The binder covers a surface of the stage 0 sporulation protein A homolog from Clostridia that is formed mainly by one helix, with help from nearby loops, a strand and the start of another helix. The middle of this patch is largely nonpolar, and charged side chains line its rim. The binder is a helical miniprotein of 78 residues.

Target sequence: MGVKKGEVLVVDDQLGVRALLSMALKDRGFSVETATNGQEGVDKIKEINSDLVIMDVKMPVKDGVEALYEMKNLYPNTHIIMMTAYSEGYTVEAIKKGGADKFIIKPFDIEYLMNYVDNVFAQKG

Starting binder: SRERRIIKALAEVIVSRVEEVFPDPDLIRLAKRYLRRAVEEGSPSFIRIARDVLKEEFGQSDEGVERILREAERLASQ

Co-folded model of the target and the binder:
């Protein structure tokens, strides 16, 4: 319980998604920081240098694809999982060109995502 | 058990707060599924995690969180 497995940054403009993912990640033993848009996400990763980011594509201010490019330019080794409402060719191609490590279509399987995150941190050990 | 009833009541309060702020049916369904599983597991850490998330994401003060916890306890004792 008291040992943190790693730090995850969750970037999503929907309070419900941030709350749900934060609860699930903390239940798995991770430290969690959250951001409400792409710009806040970029600012936070500069501050906390998270090893893993879960980020929504469509957000106000700075969308997730823009933030992905910036984060990967600054921190090429950060593992970034992108979430999108629907798989569309253009968006998926932009995510792949941005260097995302994984993408997930919403609505998603919470347990699948948590298991994936566990595996990422287990491999970093 | 009494703790499991409190966890269940708290989960219901949290779902209600999510619905109030963001009434997305798919998100609500996902939240309910996750919280039901958490209730079945009966994890003592759930209450601590819920307190953290209520403050961090829902903007609750310490006093607000305690009020929500008392509400959950009252519902659990019915």
């Amino acid at each position: 319980m008291g040992v943190k497995k790693g730090e995850v940054l969750v970037v999503d403009d929907q309070l419900g998604v941030r709350a749900l993912l934060s609860m699930a990640l903390k239940d798995r033993g991770f430290s969690v920081e959250t951001a409400t848009n792409g710009q806040e996400g970029v600012d936070k990763i500069k501050e906390i240098n998270s090893d893993l980011v879960i980020m929504d594509v469509k957000m106000p201010v700075k969308d997730g694809v823009e933030a992905l490019y910036e984060m990967k330019n600054l921190y090429p080794n950060t593992h970034i999982i992108m979430m999108t409402a629907y798989s569309e060719g253009y968006t998926v191609e932009a995510i792949k060109k941005g260097g995302a490590d994984k993408f997930i279509i919403k609505p998603f399987d919470i347990e699948y995502l948590m298991n994936y995150v566990d595996n990422v941190f287990a491999q970093k050990g | 058990s009494r703790e499991r009833r409190i966890i269940k009541a708290l989960a219901e309060v949290i779902v209600s707060r999510v619905e109030e702020v963001f009434p997305d049916p798919d998100l609500i369904r996902l939240a309910k599924r996750y919280l039901r599983r958490a209730v079945e597991e009966g994890s003592p850490s759930f209450i601590r995690i819920a307190r953290d998330v209520l403050k961090e994401e829902f903007g609750q003060s310490d006093e607000g969180v305690e009020r929500i916890l008392r509400e959950a306890e009252r519902l659990a004792s019915q």

Every structure here is computed, and every effect comes from a model's rating of the predicted interface, not from a measurement. Each variant is built on the working design, meaning the best so far, and is compared with it.

At the outset, the binder's first three helices lie against the target stretch from Leu15 to Asp27, and its second helix also reaches the target's Pro107, Ile110 and Glu111. Several residue numbers occur in both chains, so keep track of which is meant. Swaps are always in the binder.

The first variant, F58L, is predicted to bind worse. Phe58, in the binder's third helix, rests on the target's Leu15 and Ala19. Leucine is also nonpolar, but it is smaller and has no flat ring, so it may cover that pair less well. The model cannot place this variant with confidence, which leaves the new contacts unknown.

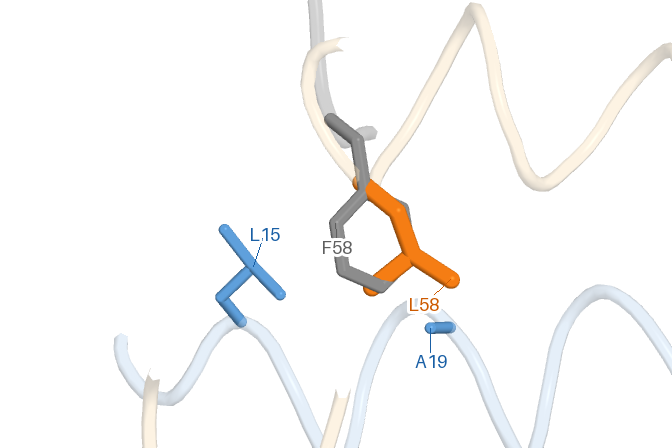
F58L beside target Leu15 and Ala19, with the old side chain in gray, the new one in orange and target residues in blue. Only one of the repeated predictions is pictured each time, with dashes for its possible hydrogen bonds; the text counts only contacts that most of the models share.

With E57V, predicted affinity is lower. The binder's neighboring Glu57 lies against the target's Arg18, Ala19 and Thr34, forming a salt bridge to the arginine and a hydrogen bond to the threonine. Valine's side chain can make neither bond. That is a likely cause, although no reliable binding pose emerges to check it against.

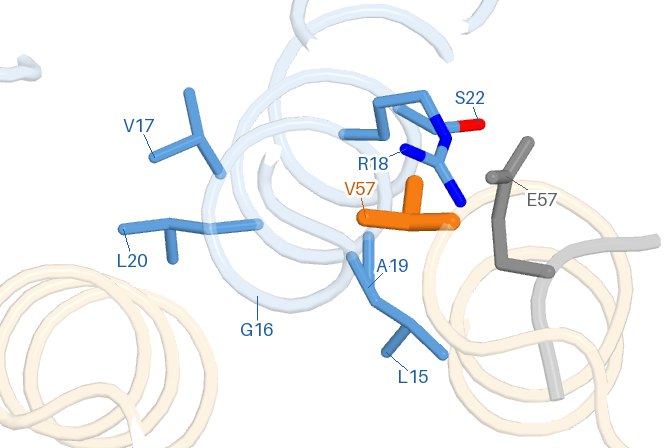
E57V laid onto the earlier design's pose, with target residues Leu15 through Leu20 and Ser22.

F58N is predicted to impair binding. It puts a short polar amide where the binder's phenylalanine meets the target's Leu15 and Ala19, whose side chains offer no hydrogen bonds. The pose is again uncertain, but leucine and asparagine both give up the broad ring, suggesting that size and shape matter here.

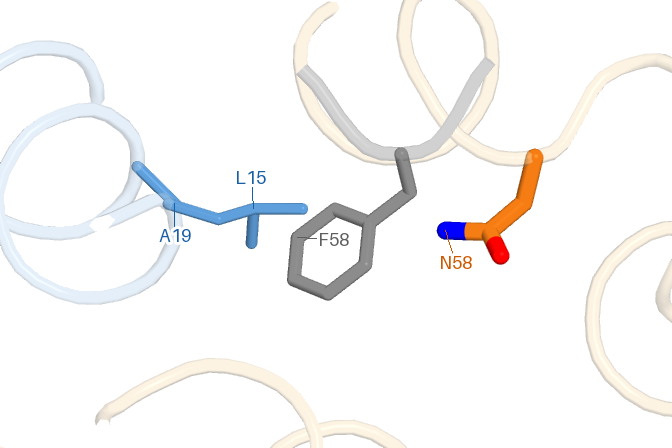
F58N superimposed on the earlier design's pose, near target Leu15 and Ala19.

Predicted affinity is lower for E57N. Asparagine can form hydrogen bonds, but it is neutral and shorter than glutamate, so it cannot replace the salt bridge to the target's Arg18 and may fall short of Thr34. Without a trustworthy pose this remains an inference, though a need for charge and reach would also account for the valine result.

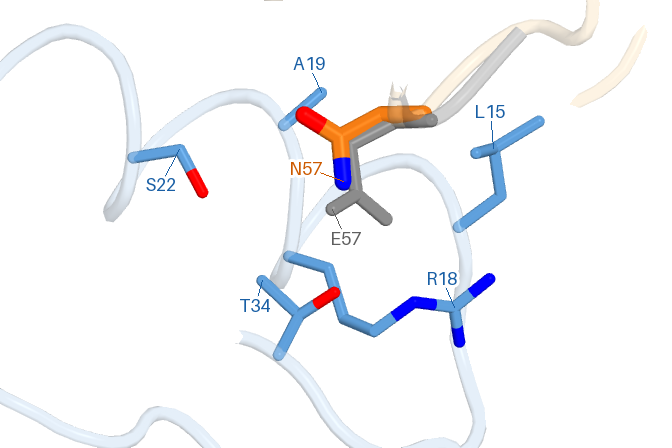
E57N with target Leu15, Arg18, Ala19, Ser22 and Thr34.

D52H is predicted to bind far worse. Asp52, also in the binder's third helix, only grazes the target's Lys26, and the histidine variant has no dependable placement. Removing a negative charge near a lysine could be costly, but so faint a contact does not explain so large a drop.

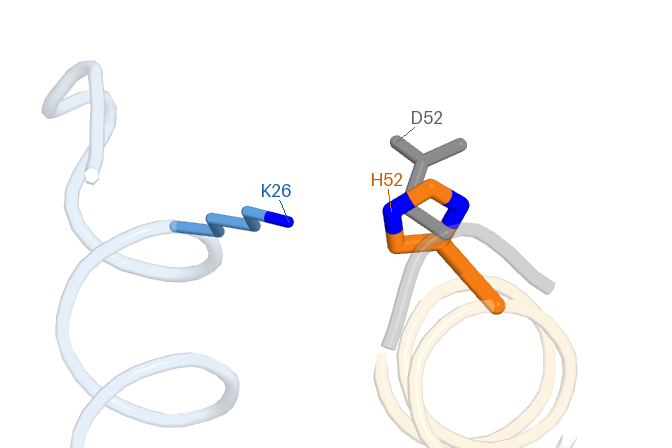
D52H next to target Lys26.

The swap I49V is predicted to impair binding. Ile49, about a turn earlier in the same binder helix, leans on the target's Met23, Lys26 and Asp27. Valine keeps the branched shape with one carbon fewer and may leave a gap, though the modelled complex is too uncertain to show one.

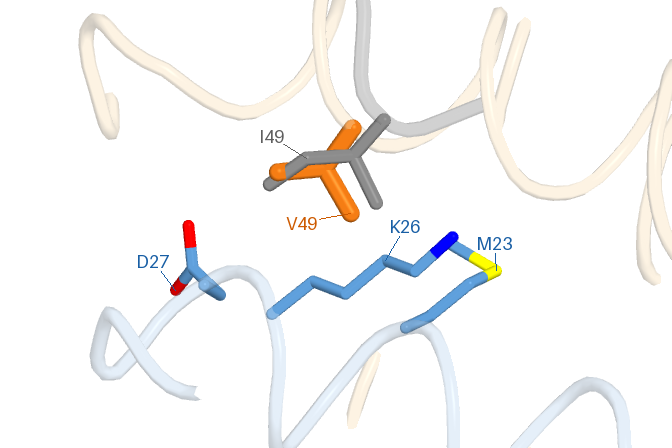
I49V with target Met23, Lys26 and Asp27.

For L27R/E57A, predicted affinity is far lower. Leu27, in the binder's second helix, sits on the target's Gly16 and Val17, a nonpolar spot with little to offer a charged arginine. Alanine at binder position 57 also gives up the bonds to the target's Arg18 and Thr34. No firm pose is found, and the loss cannot be divided between the swaps. The starting binder is still the working design.

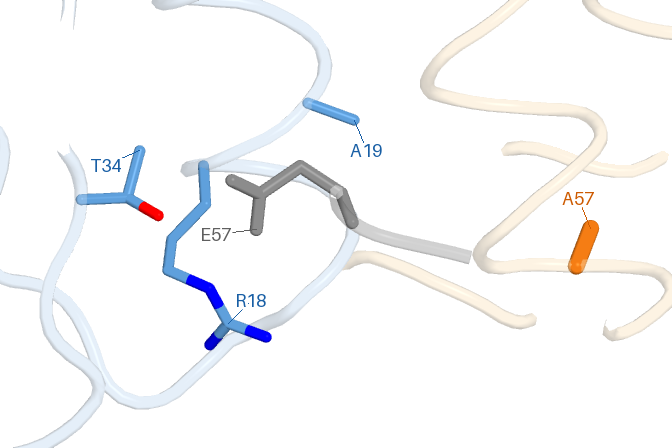
The E57A swap laid onto the earlier design's pose, with target Arg18, Ala19 and Thr34.

L27F/A31L is predicted to bind far better. The binder's Phe27 keeps the leucine's contacts with the target's Gly16 and Val17 and extends to Leu20. One turn along, Leu31 meets that same Leu20 with a larger side chain than the alanine it replaces. The binder's Glu57 loses its contact with the target's Ala19, but fuller nonpolar packing around Leu20 plausibly outweighs this. Neither swap is tested alone, so the credit belongs to the pair, and both enter the working design.

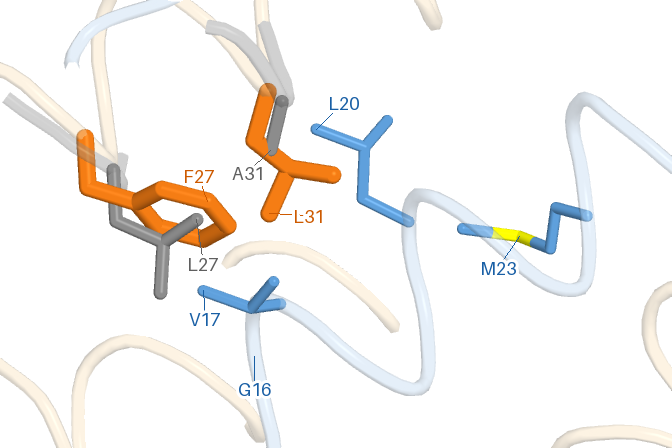
L27F/A31L with target Gly16, Val17, Leu20 and Met23.

With E41R, predicted affinity is higher. Glu41, at the far end of the binder's second helix, holds a negative charge close to the target's equally negative Asp27. Arginine forms a salt bridge there instead. Turning a repulsion into an attraction is the natural explanation, and the swap is kept.

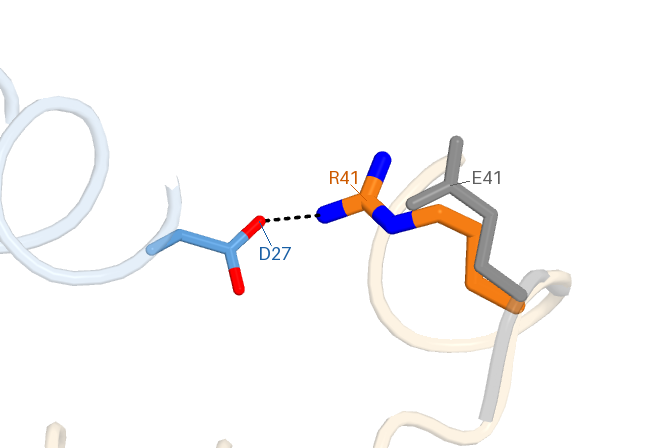
E41R beside target Asp27.

F22M is predicted to improve binding. Phe22, in the loop after the binder's first helix, touches the target's Gln14, whereas methionine touches both Gln14 and Gly16. Its flexible, unbranched chain may follow this surface more closely than a rigid ring can. Elsewhere, the binder's Phe46 comes into contact with the target's Met23, so the gain may not be wholly local. Met22 joins the working design.

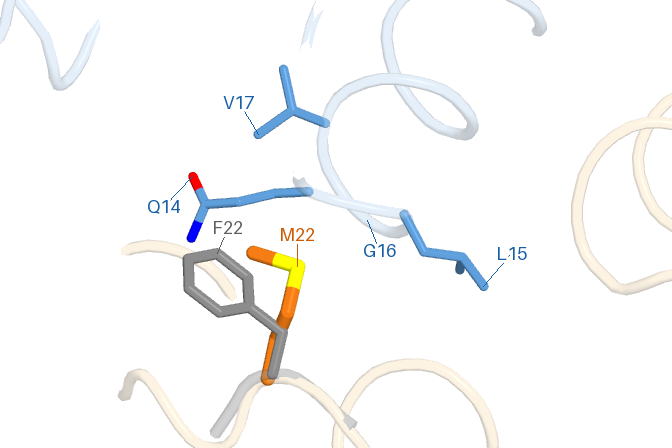
F22M with target Gln14, Leu15, Gly16 and Val17.

V18Y is predicted to bind far worse. Both valine and tyrosine at this position in the binder's first helix contact the target's Gly16, but the interface shifts around them. The binder's Leu30 loses the target's Leu20, and its Leu35 and Phe46 lose Met23. New packing of binder Arg37 on target Glu111, and of binder Glu57 on target Ala19, does not appear to compensate. Glycine lets a partner approach the backbone closely, and a bulky tyrosine there may prop the binder away from the nonpolar center.

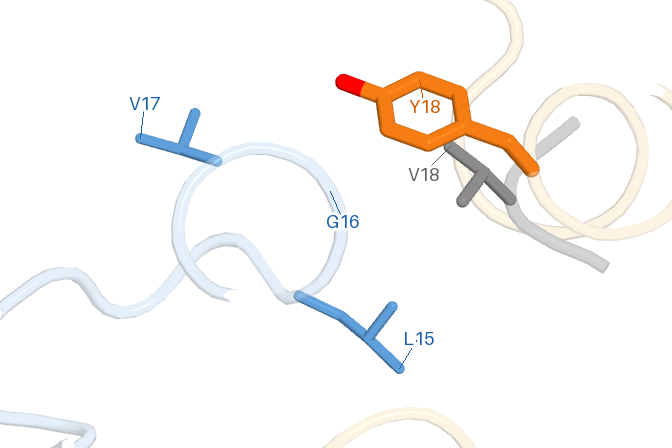
V18Y with target Leu15, Gly16 and Val17.

Predicted affinity is lower with V53L. Val53, in the binder's third helix, fits against the target's Ala19, Ser22 and Met23. Leucine is longer, yet it loses Ser22. The binder's Phe58 also parts from the target's Ala19, and its Leu30 from the target's Phe108. The spot seems sized for a compact side chain, with extra length disturbing the fit elsewhere.

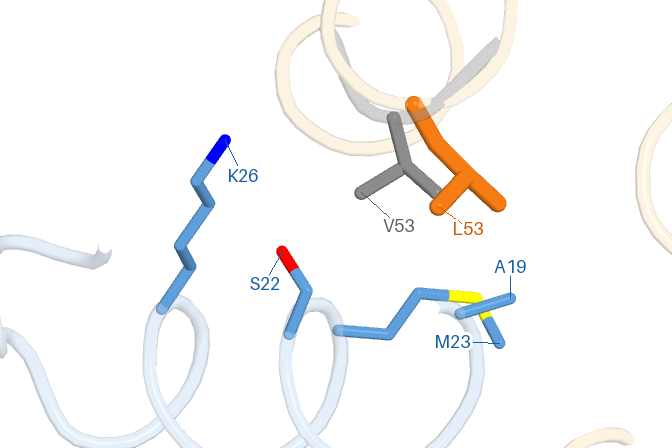
V53L with target Ala19, Ser22, Met23 and Lys26.

F58Y is predicted to impair binding severely. The binder's tyrosine still lies on the target's Leu15 but no longer on Ala19. It differs from phenylalanine only by a hydroxyl, which may be hard to accommodate here and so displace the ring. Taken with the leucine and asparagine variants, this points to a site that prefers a large, wholly nonpolar side chain.

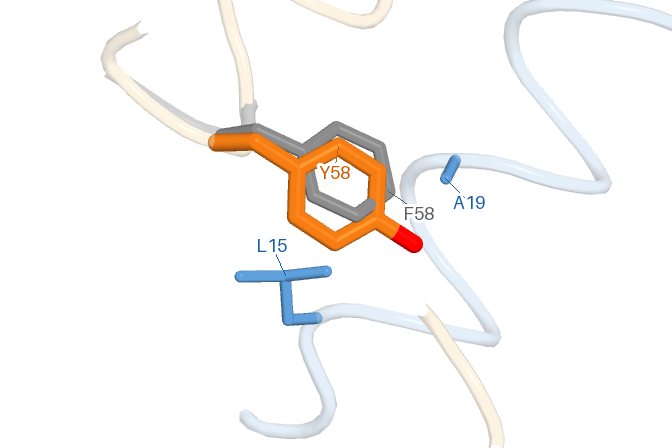
F58Y near target Leu15 and Ala19.

S45A leaves predicted affinity about the same. Neither serine nor alanine at this position in the binder's third helix makes a lasting contact with the target, so dropping the hydroxyl has little to disturb. The working design keeps its serine.

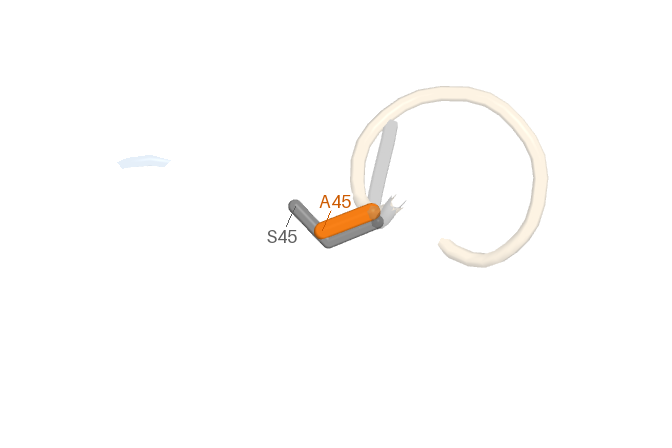
S45A, with no target residue close enough to be drawn.

G64E is predicted to bind about as well as the working design. This position in the binder's fourth helix stays clear of the target with either residue. Glutamate generally suits a helix better than glycine does, but no benefit shows at the interface, and the swap is not kept.

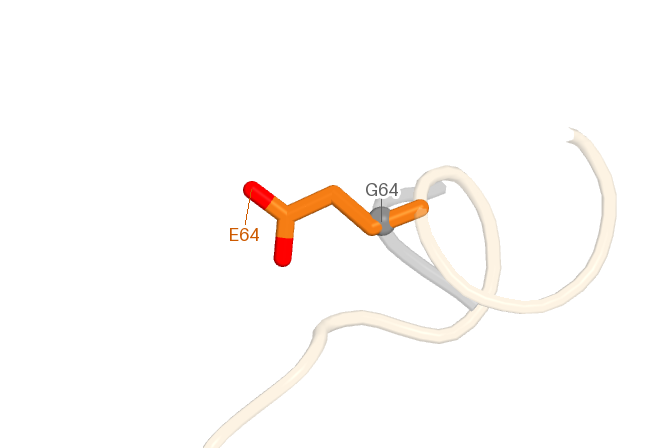
G64E, which has no target residue near enough to show.

With L30T/R48E, predicted binding is essentially unchanged. Leu30, in the binder's second helix, lies on the target's Leu20 and Phe108, while the smaller threonine only brushes those residues and Pro107. Binder position 48 has no persistent target contact with either charge, and binder Arg37 gains packing on target Glu111. The thinner contact at position 30 appears tolerable, although opposing effects could cancel in a paired swap. Neither change is carried forward.

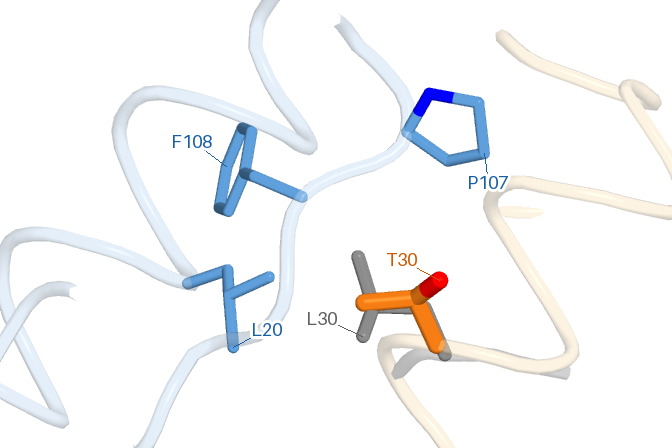
The L30T swap with target Leu20, Pro107 and Phe108.

D26E makes no appreciable difference to predicted affinity. Asp26, in the binder's second helix, has no regular contact with the target, but the longer glutamate reaches its Pro107. The binder's Tyr34 gains a hydrogen bond to the backbone of the target's Ala24, while binder Leu30 loses target Phe108. These changes may offset one another, and the aspartate stays.

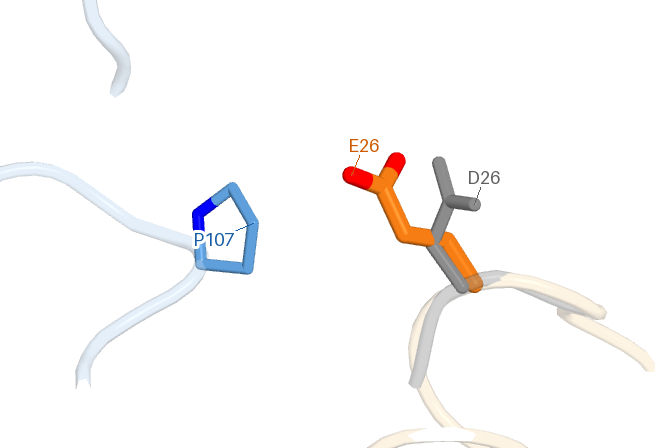
D26E beside target Pro107.

For D26E/A38V, predicted affinity again holds roughly level. Here the binder's Glu26 only skims the target's Pro107, and position 38, further along the same helix, makes no stable target contact as alanine or valine. Neither swap adds much to the interface, and neither is kept.

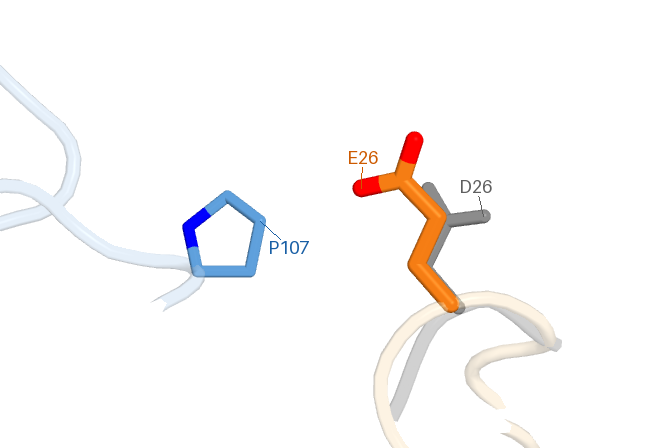
The D26E swap of this variant, with target Pro107.

The best design overall is therefore F22M/L27F/A31L/E41R. It is predicted to bind far better than the starting binder, and its interface is modelled with confidence.

Final binder: SRERRIIKALAEVIVSRVEEVMPDPDFIRLLKRYLRRAVERGSPSFIRIARDVLKEEFGQSDEGVERILREAERLASQ

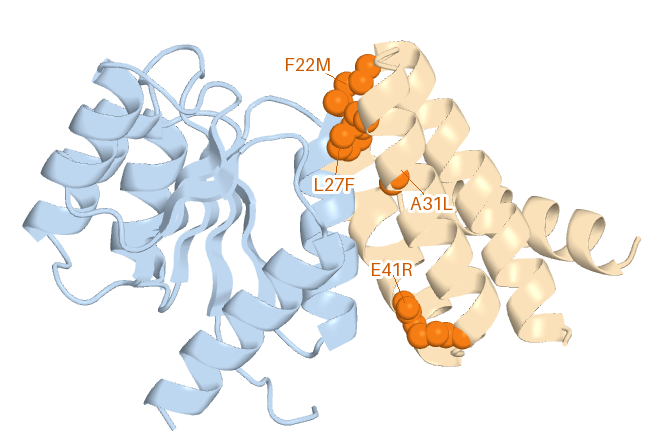
The whole final complex, with the target in pale blue, the binder in pale orange and side chains that differ from the start as orange spheres.

For this target, the predictions favor close nonpolar cover of Gly16, Val17, Leu20 and Met23. The binder's Phe27 and Leu31, supported as a pair, surround the target's Leu20 together with binder Leu30 and Tyr34. Binder Ile14, Tyr34, Leu35, Phe46, Ile49 and Val53 gather around the target's Met23, and Tyr34 also hydrogen-bonds to its backbone. Side-chain size needs matching to each spot: the binder does best with compact valines at 18 and 53, a flexible methionine at 22, a full-length isoleucine at 49 and a plain phenyl ring at 58.

At the rim, the predictions favor opposite charges, with binder Arg41 facing target Asp27 and binder Glu57 facing target Arg18 and Thr34. Binder Arg37 and Glu56 also form salt bridges, to target Glu111 and Lys26, though neither is varied, and binder Asp52 is worth keeping even if the reason is unclear. The things to avoid are extra bulk at binder positions 18 and 53, a smaller or more polar residue at 58, a neutral one at 57, and an acid next to the target's Asp27. The swaps tried at binder positions 26, 30, 38, 45, 48 and 64, some only in pairs, do little to predicted binding.